# Nanobody design against competence protein ComFB

The binder covered a largely helical face of competence protein ComFB from an Oscillospiraceae bacterium, where hydrophobic and aromatic side chains lay among many charged ones, with acidic loops along the edges.

Target sequence: MNTEKIENIYLTLIGQMEDAFCVPGVENLFAEGSECDCSYTQMLDAYGRLRDRLGVDDEDADVEQIINALRKIEKIISMKMFEYGMNFAGG

Starting nanobody (VHH): DVQLVESGGGVVQPGGSLRLSCVASGYSYRIKSSGWYRQAPGKEREKVAHIYSDGTTRYADSAKGRFTISRDESKNTVYLQMNSLRPEDTAAYYCRAYLGYGFRPYWGQGTLVTVSS

Backbone model:
Amino acid sequence: MNTEKIENIYLTLIGQMEDAFCVPGVENLFAEGSECDCSYTQMLDAYGRLRDRLGVDDEDADVEQIINALRKIEKIISMKMFEYGMNFAGG
Amino acid sequence: DVQLVESGGGVVQPGGSLRLSCVASGYSYRIKSSGWYRQAPGKEREKVAHIYSDGTTRYADSAKGRFTISRDESKNTVYLQMNSLRPEDTAAYYCRAYLGYGFRPYWGQGTLVTVSS
């Protein structure tokens, strides 16, 4: 139960939850024009330019692995920060 | 559900023009980095045109001077204007776009373009 609720909060926070299922009171950090949205947009454009230089039309396996690894690291850190926030808020 | 929907395909004579549209639906996600691809029968899918978030565009050699990619942010739509069409442009045309945070692109179902007399 707590794990599913936390996952739904995370998905809402990163803008990956359908509007009807968004957790009330949780902002979308990737809302249009936000700092996260701008950084994500810059990454997409940089990846596009790299693909053009490499002459590839689709996803590059090495870049996809880099993106996926960073996403996994980010989620692990985010969940740990949430856990510590809960623990120390109680103290 | 979030999806990309292409339209504007059809049958046209050589030298004709078509305008393809790609719209994102489902909720408030805006098209970020997007492009058009095509696949003719028996051939591998190939990139035709791309528009970056800053408006910069790139084209395949086969499309330069004849095709124009553009974006209308008010309608959350990406267009491909195809002029001076040739029989070799006959293909299924697909829209590919990044919509929001989430690192995989979305693909449309495709719209068929046939150039023949």

Both chains are numbered sequentially, without an antibody numbering scheme. All structures and outcomes here were computed, and none was tested experimentally.

At the start, the binder's CDR3 placed Y101 against target I14, F30 and Y40, and F103 against target Y40, M43, I67 and R71. CDR2 lay over target D45 to D52, while K32 in CDR1 formed salt bridges with target E32 and D37. Each step made substitutions in the binder and was compared with the baseline, the best design up to that point.

1. For Y27W with G102P, the predicted affinity improved. In CDR1, Y27 had packed against target E18, whereas W27 only grazed G15 and M17. In CDR3, the glycine had scarcely reached the target, but P102 packed on target Q16 and made a backbone hydrogen bond to Y40. Neighbouring F103 gained packing with target L44 and Y47. Proline restricts the backbone and may have shaped the loop, although this pair could not separate the two effects. Both substitutions entered the baseline.

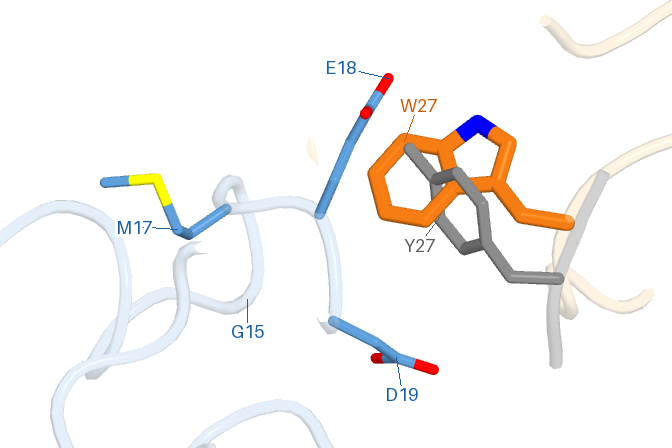
Y27W near target G15, M17, E18 and D19, with the old side chain in gray, the new one in orange and target residues in blue. Each close-up shows one of several predicted models, with close polar atoms joined by dashes; the discussion ignores those that don't recur across predictions.

2. The Y52F, G100N variant looked like neither a better nor a worse binder than the baseline in the prediction. In CDR2, F52 preserved the tyrosine's packing on target D45, G48 and R49 but gave up hydrogen bonds to D52 and the G48 backbone. In CDR3, N100 brushed target Y40 as lightly as the glycine had. The baseline was unchanged.

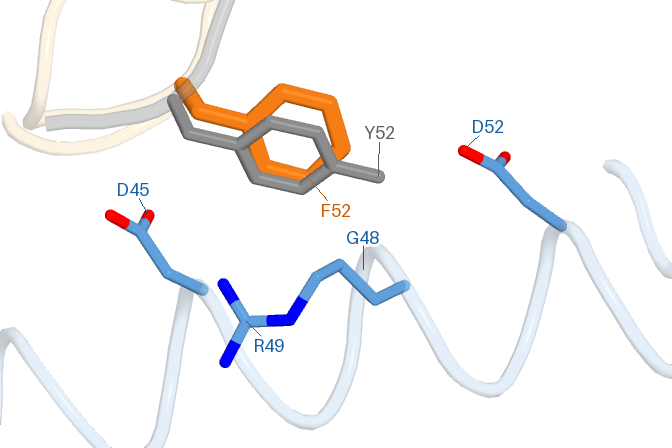
Y52F beside target D45, G48, R49 and D52.

3. R58Y with Y98R tended to worsen modelled binding. Y58 in CDR2 packed on target D52, which the arginine had hardly touched. In CDR3, R98 still lay on target L44, added Y47 and formed salt bridges with E59 and E64, but lost the tyrosine's hydrogen bond to R51. A positive charge so near target R51 may have cost more than the new bridges returned, though R58Y could also have been responsible. Neither was kept.

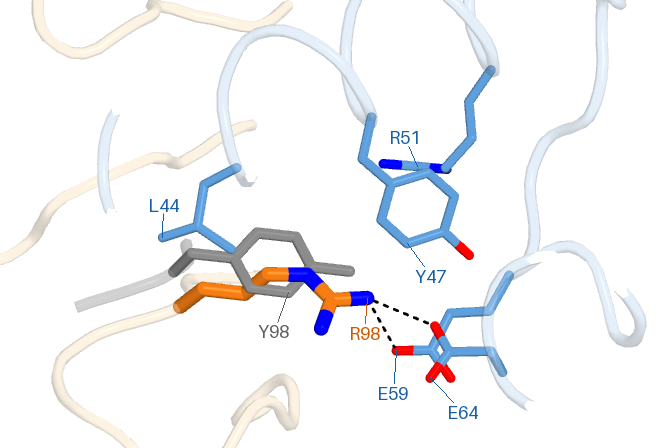
Y98R among target L44, Y47, R51, E59 and E64.

4. Carrying Y98E and F103Y, the predicted complex appeared more stable than the baseline. E98 kept the packing on target L44 and replaced the hydrogen bond to R51 with a salt bridge, a plausible charge match. Y103 retained the phenylalanine's contacts with target M43, L44, Y47, E64 and I67, added Y40, and hydrogen-bonded to E64. Tyrosine seemed suited to a hydrophobic patch with an acidic rim. Binder Y101 also gained a hydrogen bond to target E74. The pair became part of the baseline.

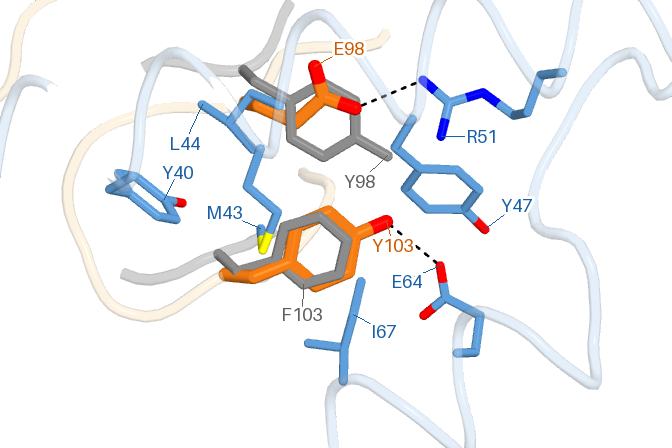
F103Y and Y98E with target Y40, M43, L44, Y47, R51, E64 and I67.

5. With G100F, the predicted affinity was essentially unaltered. F100 kept the backbone hydrogen bond to target Y40 and added packing on Q16, while binder Y29 lost its hydrogen bond to that same glutamine. The ring may simply have traded one contact for another, and it was not adopted.

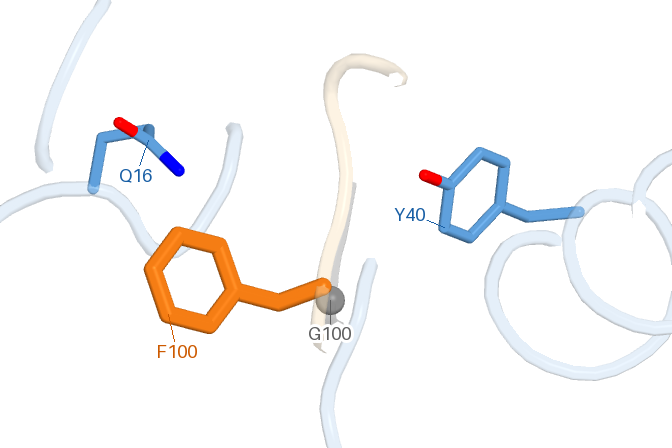
G100F next to target Q16 and Y40.

6. The Y52F variant, now made alone, was predicted to be a better binder than the baseline. The ring still packed on target D45, G48 and R49, and the hydrogen bond to D52 disappeared. Packing therefore seemed to matter more here than the hydroxyl, but the contacts did not explain why removing it helped. F52 was carried forward.

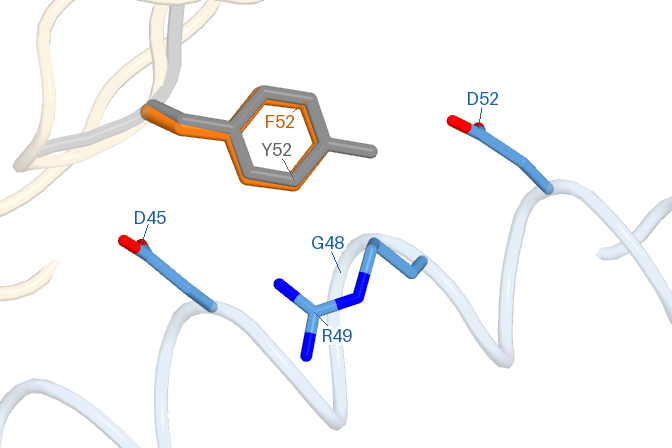
Y52F against target D45, G48, R49 and D52.

7. G100N on its own tended to improve computed binding. Like the glycine, N100 made only a backbone hydrogen bond to target Y40. The differences lay elsewhere: binder K32 and S53 gained packing on target T41, and binder D54 gained a backbone hydrogen bond to D45, while a few other contacts lapsed. The effect was probably indirect, and N100 was kept. The two substitutions that had been neutral together in step 2 had now each helped on a later baseline, suggesting that their value depended on the surrounding sequence.

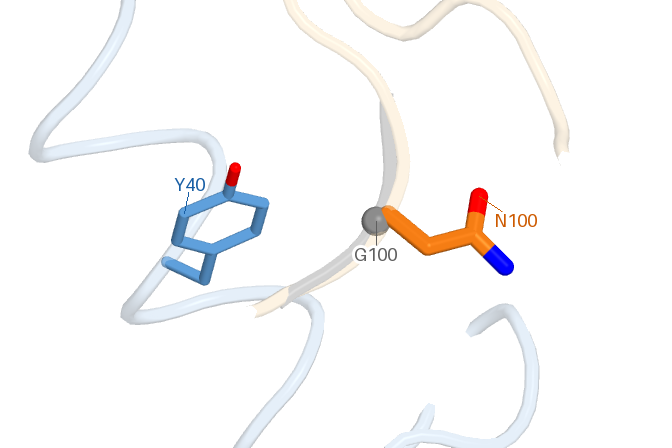
G100N beside target Y40.

8. Carrying S33T, the modelled complex appeared about as stable as the baseline. This CDR1 position made only glancing contact with target L44 and D45 as either serine or threonine. Binder R30 gained a salt bridge to target E32, but the contacts acquired in step 7 were lost. The baseline kept its serine.

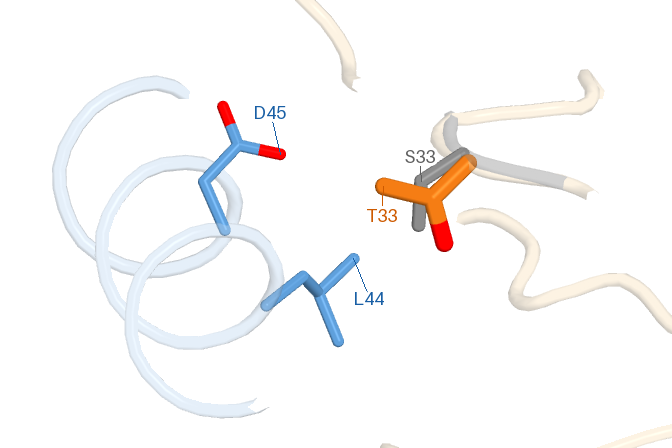
S33T near target L44 and D45.

9. For Y29R, H50N and Y101R together, the predicted affinity was severely compromised. The variant could not be placed reliably on the target, so its contacts were unknown. In the baseline, Y29 had packed on and hydrogen-bonded to target Q16, and H50 in CDR2 had only skimmed R51. Y101 had packed on target I14, F30 and Y40 and bonded to Q16 and E74. Putting a charge into that hydrophobic site was a likely cause, but it was not tested alone. All three were discarded.

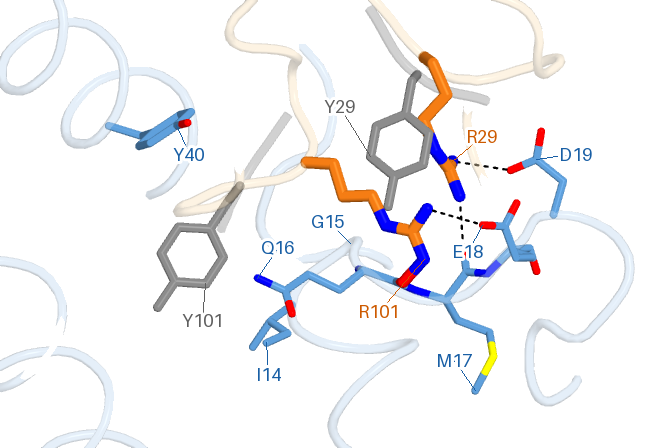
Y101R and Y29R with target I14 to D19 and Y40.

10. The S53K, L99F, P102M variant looked like a far worse binder than the baseline in the prediction. Again no dependable binding arrangement emerged. S53 in CDR2 had packed on target T41 and hydrogen-bonded to D45, L99 had made a backbone hydrogen bond to Y40, and P102 had rested on Q16 and R71. Larger side chains may have crowded the interface, or the loop may have needed its proline. None was retained.

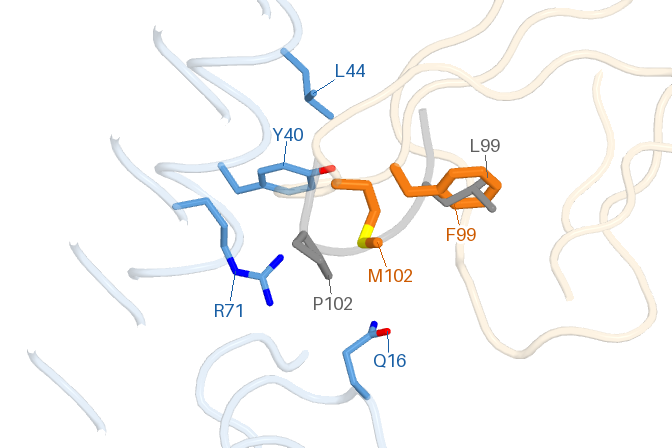
P102M and L99F, overlaid on the baseline's pose, with target Q16, Y40, L44 and R71.

11. P102G tended to worsen modelled binding by a large margin. The proline's packing on target Q16 and R71 dwindled to faint contact, and binder Y29, K32 and S53 also lost interactions. This single reversion showed that the prediction depended on P102, probably for both its packing and its stiffening of CDR3. The proline stayed.

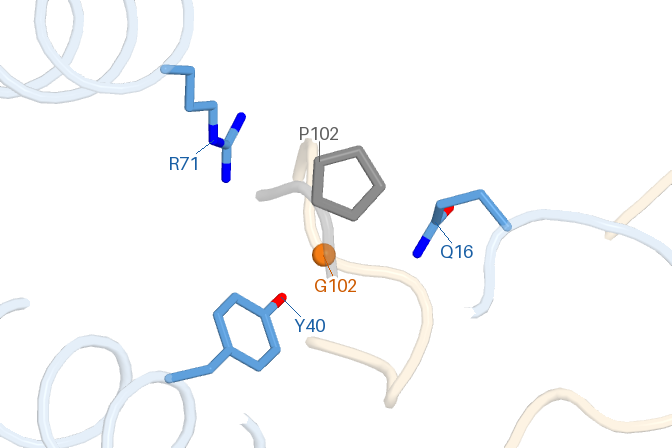
P102G near target Q16, Y40 and R71.

12. Carrying Y103F, the predicted complex appeared much less stable than the baseline. The hydrogen bond to target E64 was lost, and the ring left M43, L44, Y47 and I67 to pack on Y40 and R71. The hydroxyl may have helped seat the ring, although phenylalanine had occupied that patch in an earlier baseline. The tyrosine was retained.

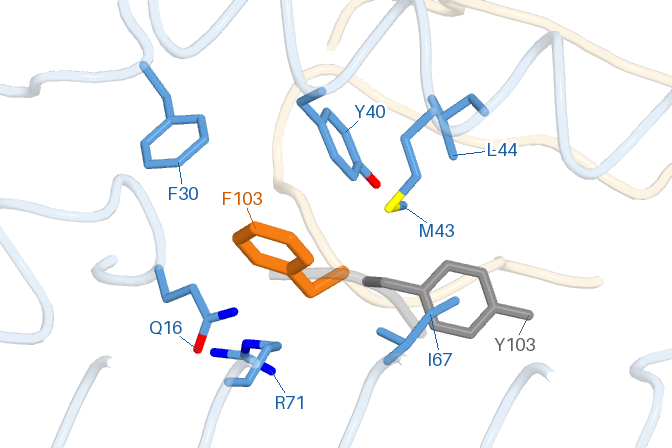
Y103F among target Q16, F30, Y40, M43, L44, I67 and R71.

13. With F52Y, L99G and Y103F, the predicted affinity was compromised. Y52 regained its hydrogen bond to target D52, and G99 preserved the backbone bond to Y40. This time F103 stayed on the hydrophobic patch, though without a hydrogen bond to target E64. The result agreed with steps 6 and 12, but the contacts did not establish why the loss was milder than for Y103F alone. The baseline stood.

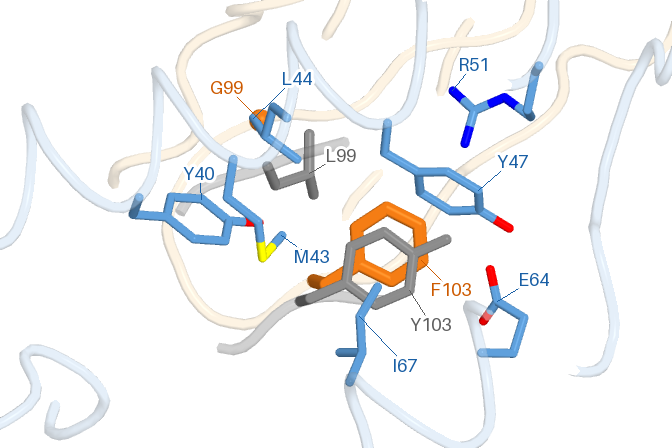
Y103F and L99G with target Y40, M43, L44, Y47, R51, E64 and I67.

14. The Y29D, F52I, Y103F variant was predicted to be a worse binder than the baseline. D29 lost the tyrosine's hold on target Q16 and found no lasting partner. I52 reached only target D45, where the aromatic ring had also covered G48 and R49. F103 again kept the packing but lacked the bond to target E64. Any of these losses could have contributed, and the set was dropped.

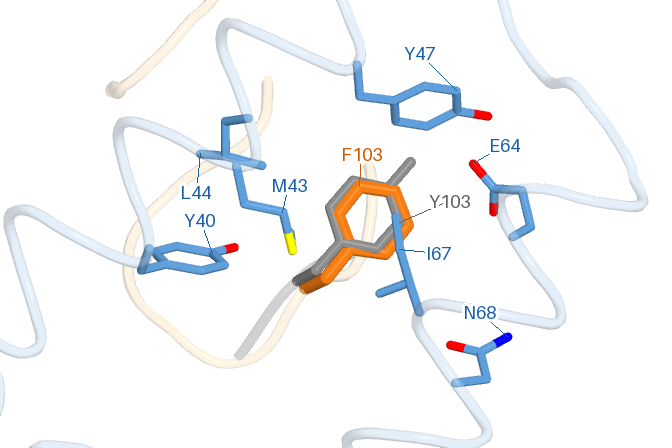
Y103F beside target Y40, M43, L44, Y47, E64, I67 and N68.

15. P102E tended to worsen computed binding greatly. E102 made a backbone hydrogen bond to target Y40 but lost the packing on Q16 and R71, and formed no salt bridge with that arginine. Binder W27 and Y29 also lost their contacts with target Q16. As with glycine, the likely problem was the missing proline ring, so P102 remained.

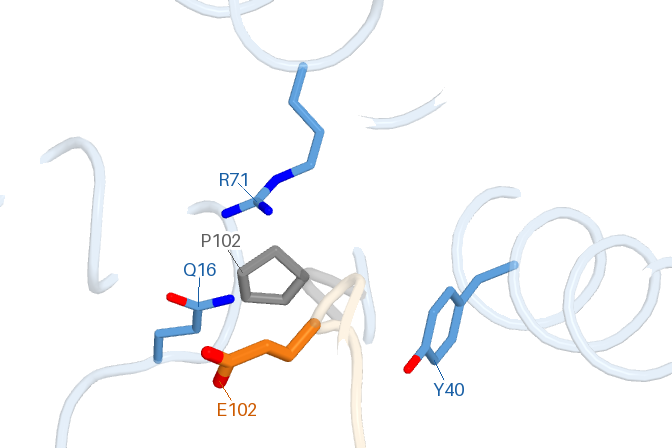
P102E near target Q16, Y40 and R71.

16. Carrying S33T, S53G and P105A, the modelled complex appeared more stable than the baseline. T33 now packed on target L44. G53 kept the backbone hydrogen bond to target D45 but shed the serine's other contacts with D45 and T41. In CDR3, A105 no longer reached target E59, and binder R96 moved its salt bridge from E59 to D58. Framework R45 gained a salt bridge to target D57. The smaller residues may have let the binder settle differently, but no single substitution could be credited, and S33T alone had been neutral. All three were kept.

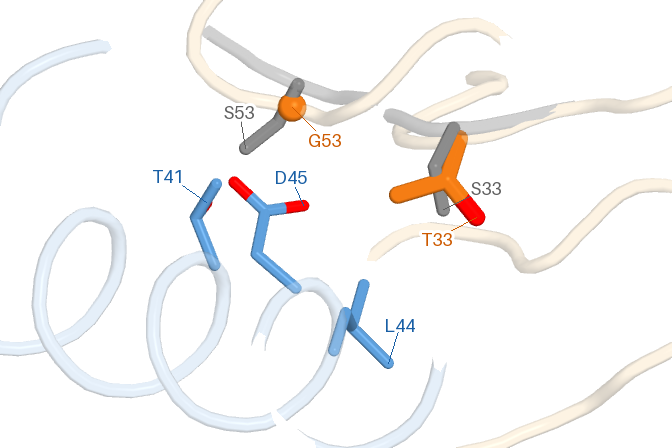
S53G and S33T with target T41, L44 and D45.

The design from step 16 was the best overall, with a confidently modelled interface and far better predicted binding than the start. It carried Y27W, S33T, Y52F, S53G, Y98E, G100N, G102P, F103Y and P105A.

Final nanobody: DVQLVESGGGVVQPGGSLRLSCVASGWSYRIKTSGWYRQAPGKEREKVAHIFGDGTTRYADSAKGRFTISRDESKNTVYLQMNSLRPEDTAAYYCRAELNYPYRAYWGQGTLVTVSS

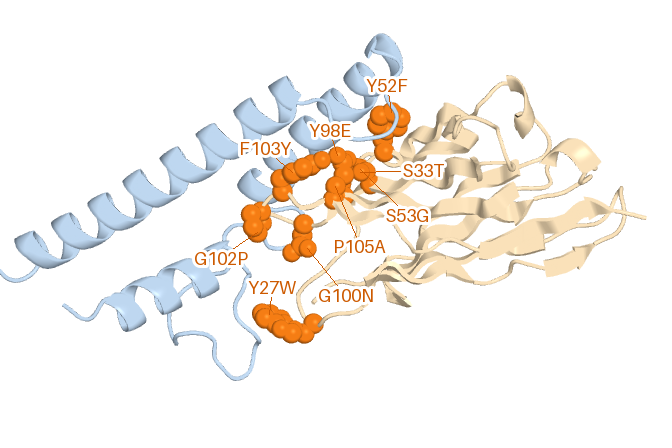
The whole final complex, with the target in pale blue, the binder in pale orange and side chains that differ from the start as orange spheres.

The predictions favored an interface built around CDR3. Proline at binder position 102, against target Q16 and R71, and tyrosine at 103, against target L44, Y47 and I67, had the clearest support, although the tyrosine's hydrogen bond to E64 was absent from the final model. Binder Y101 covered target I14, F30 and Y40, and E98 complemented target R51, but neither was tested alone. Phenylalanine was preferred at binder position 52, over target D45, G48 and R49, and asparagine at 100, apparently through an indirect effect. Around this core, binder K32, R45, K47, R58 and R96 paired with the target's acidic residues. The predictions argued against replacing P102 or removing the hydroxyl of Y103 and, less certainly, against arginine at binder positions 98 and 101 or bulkier residues at 53 and 99.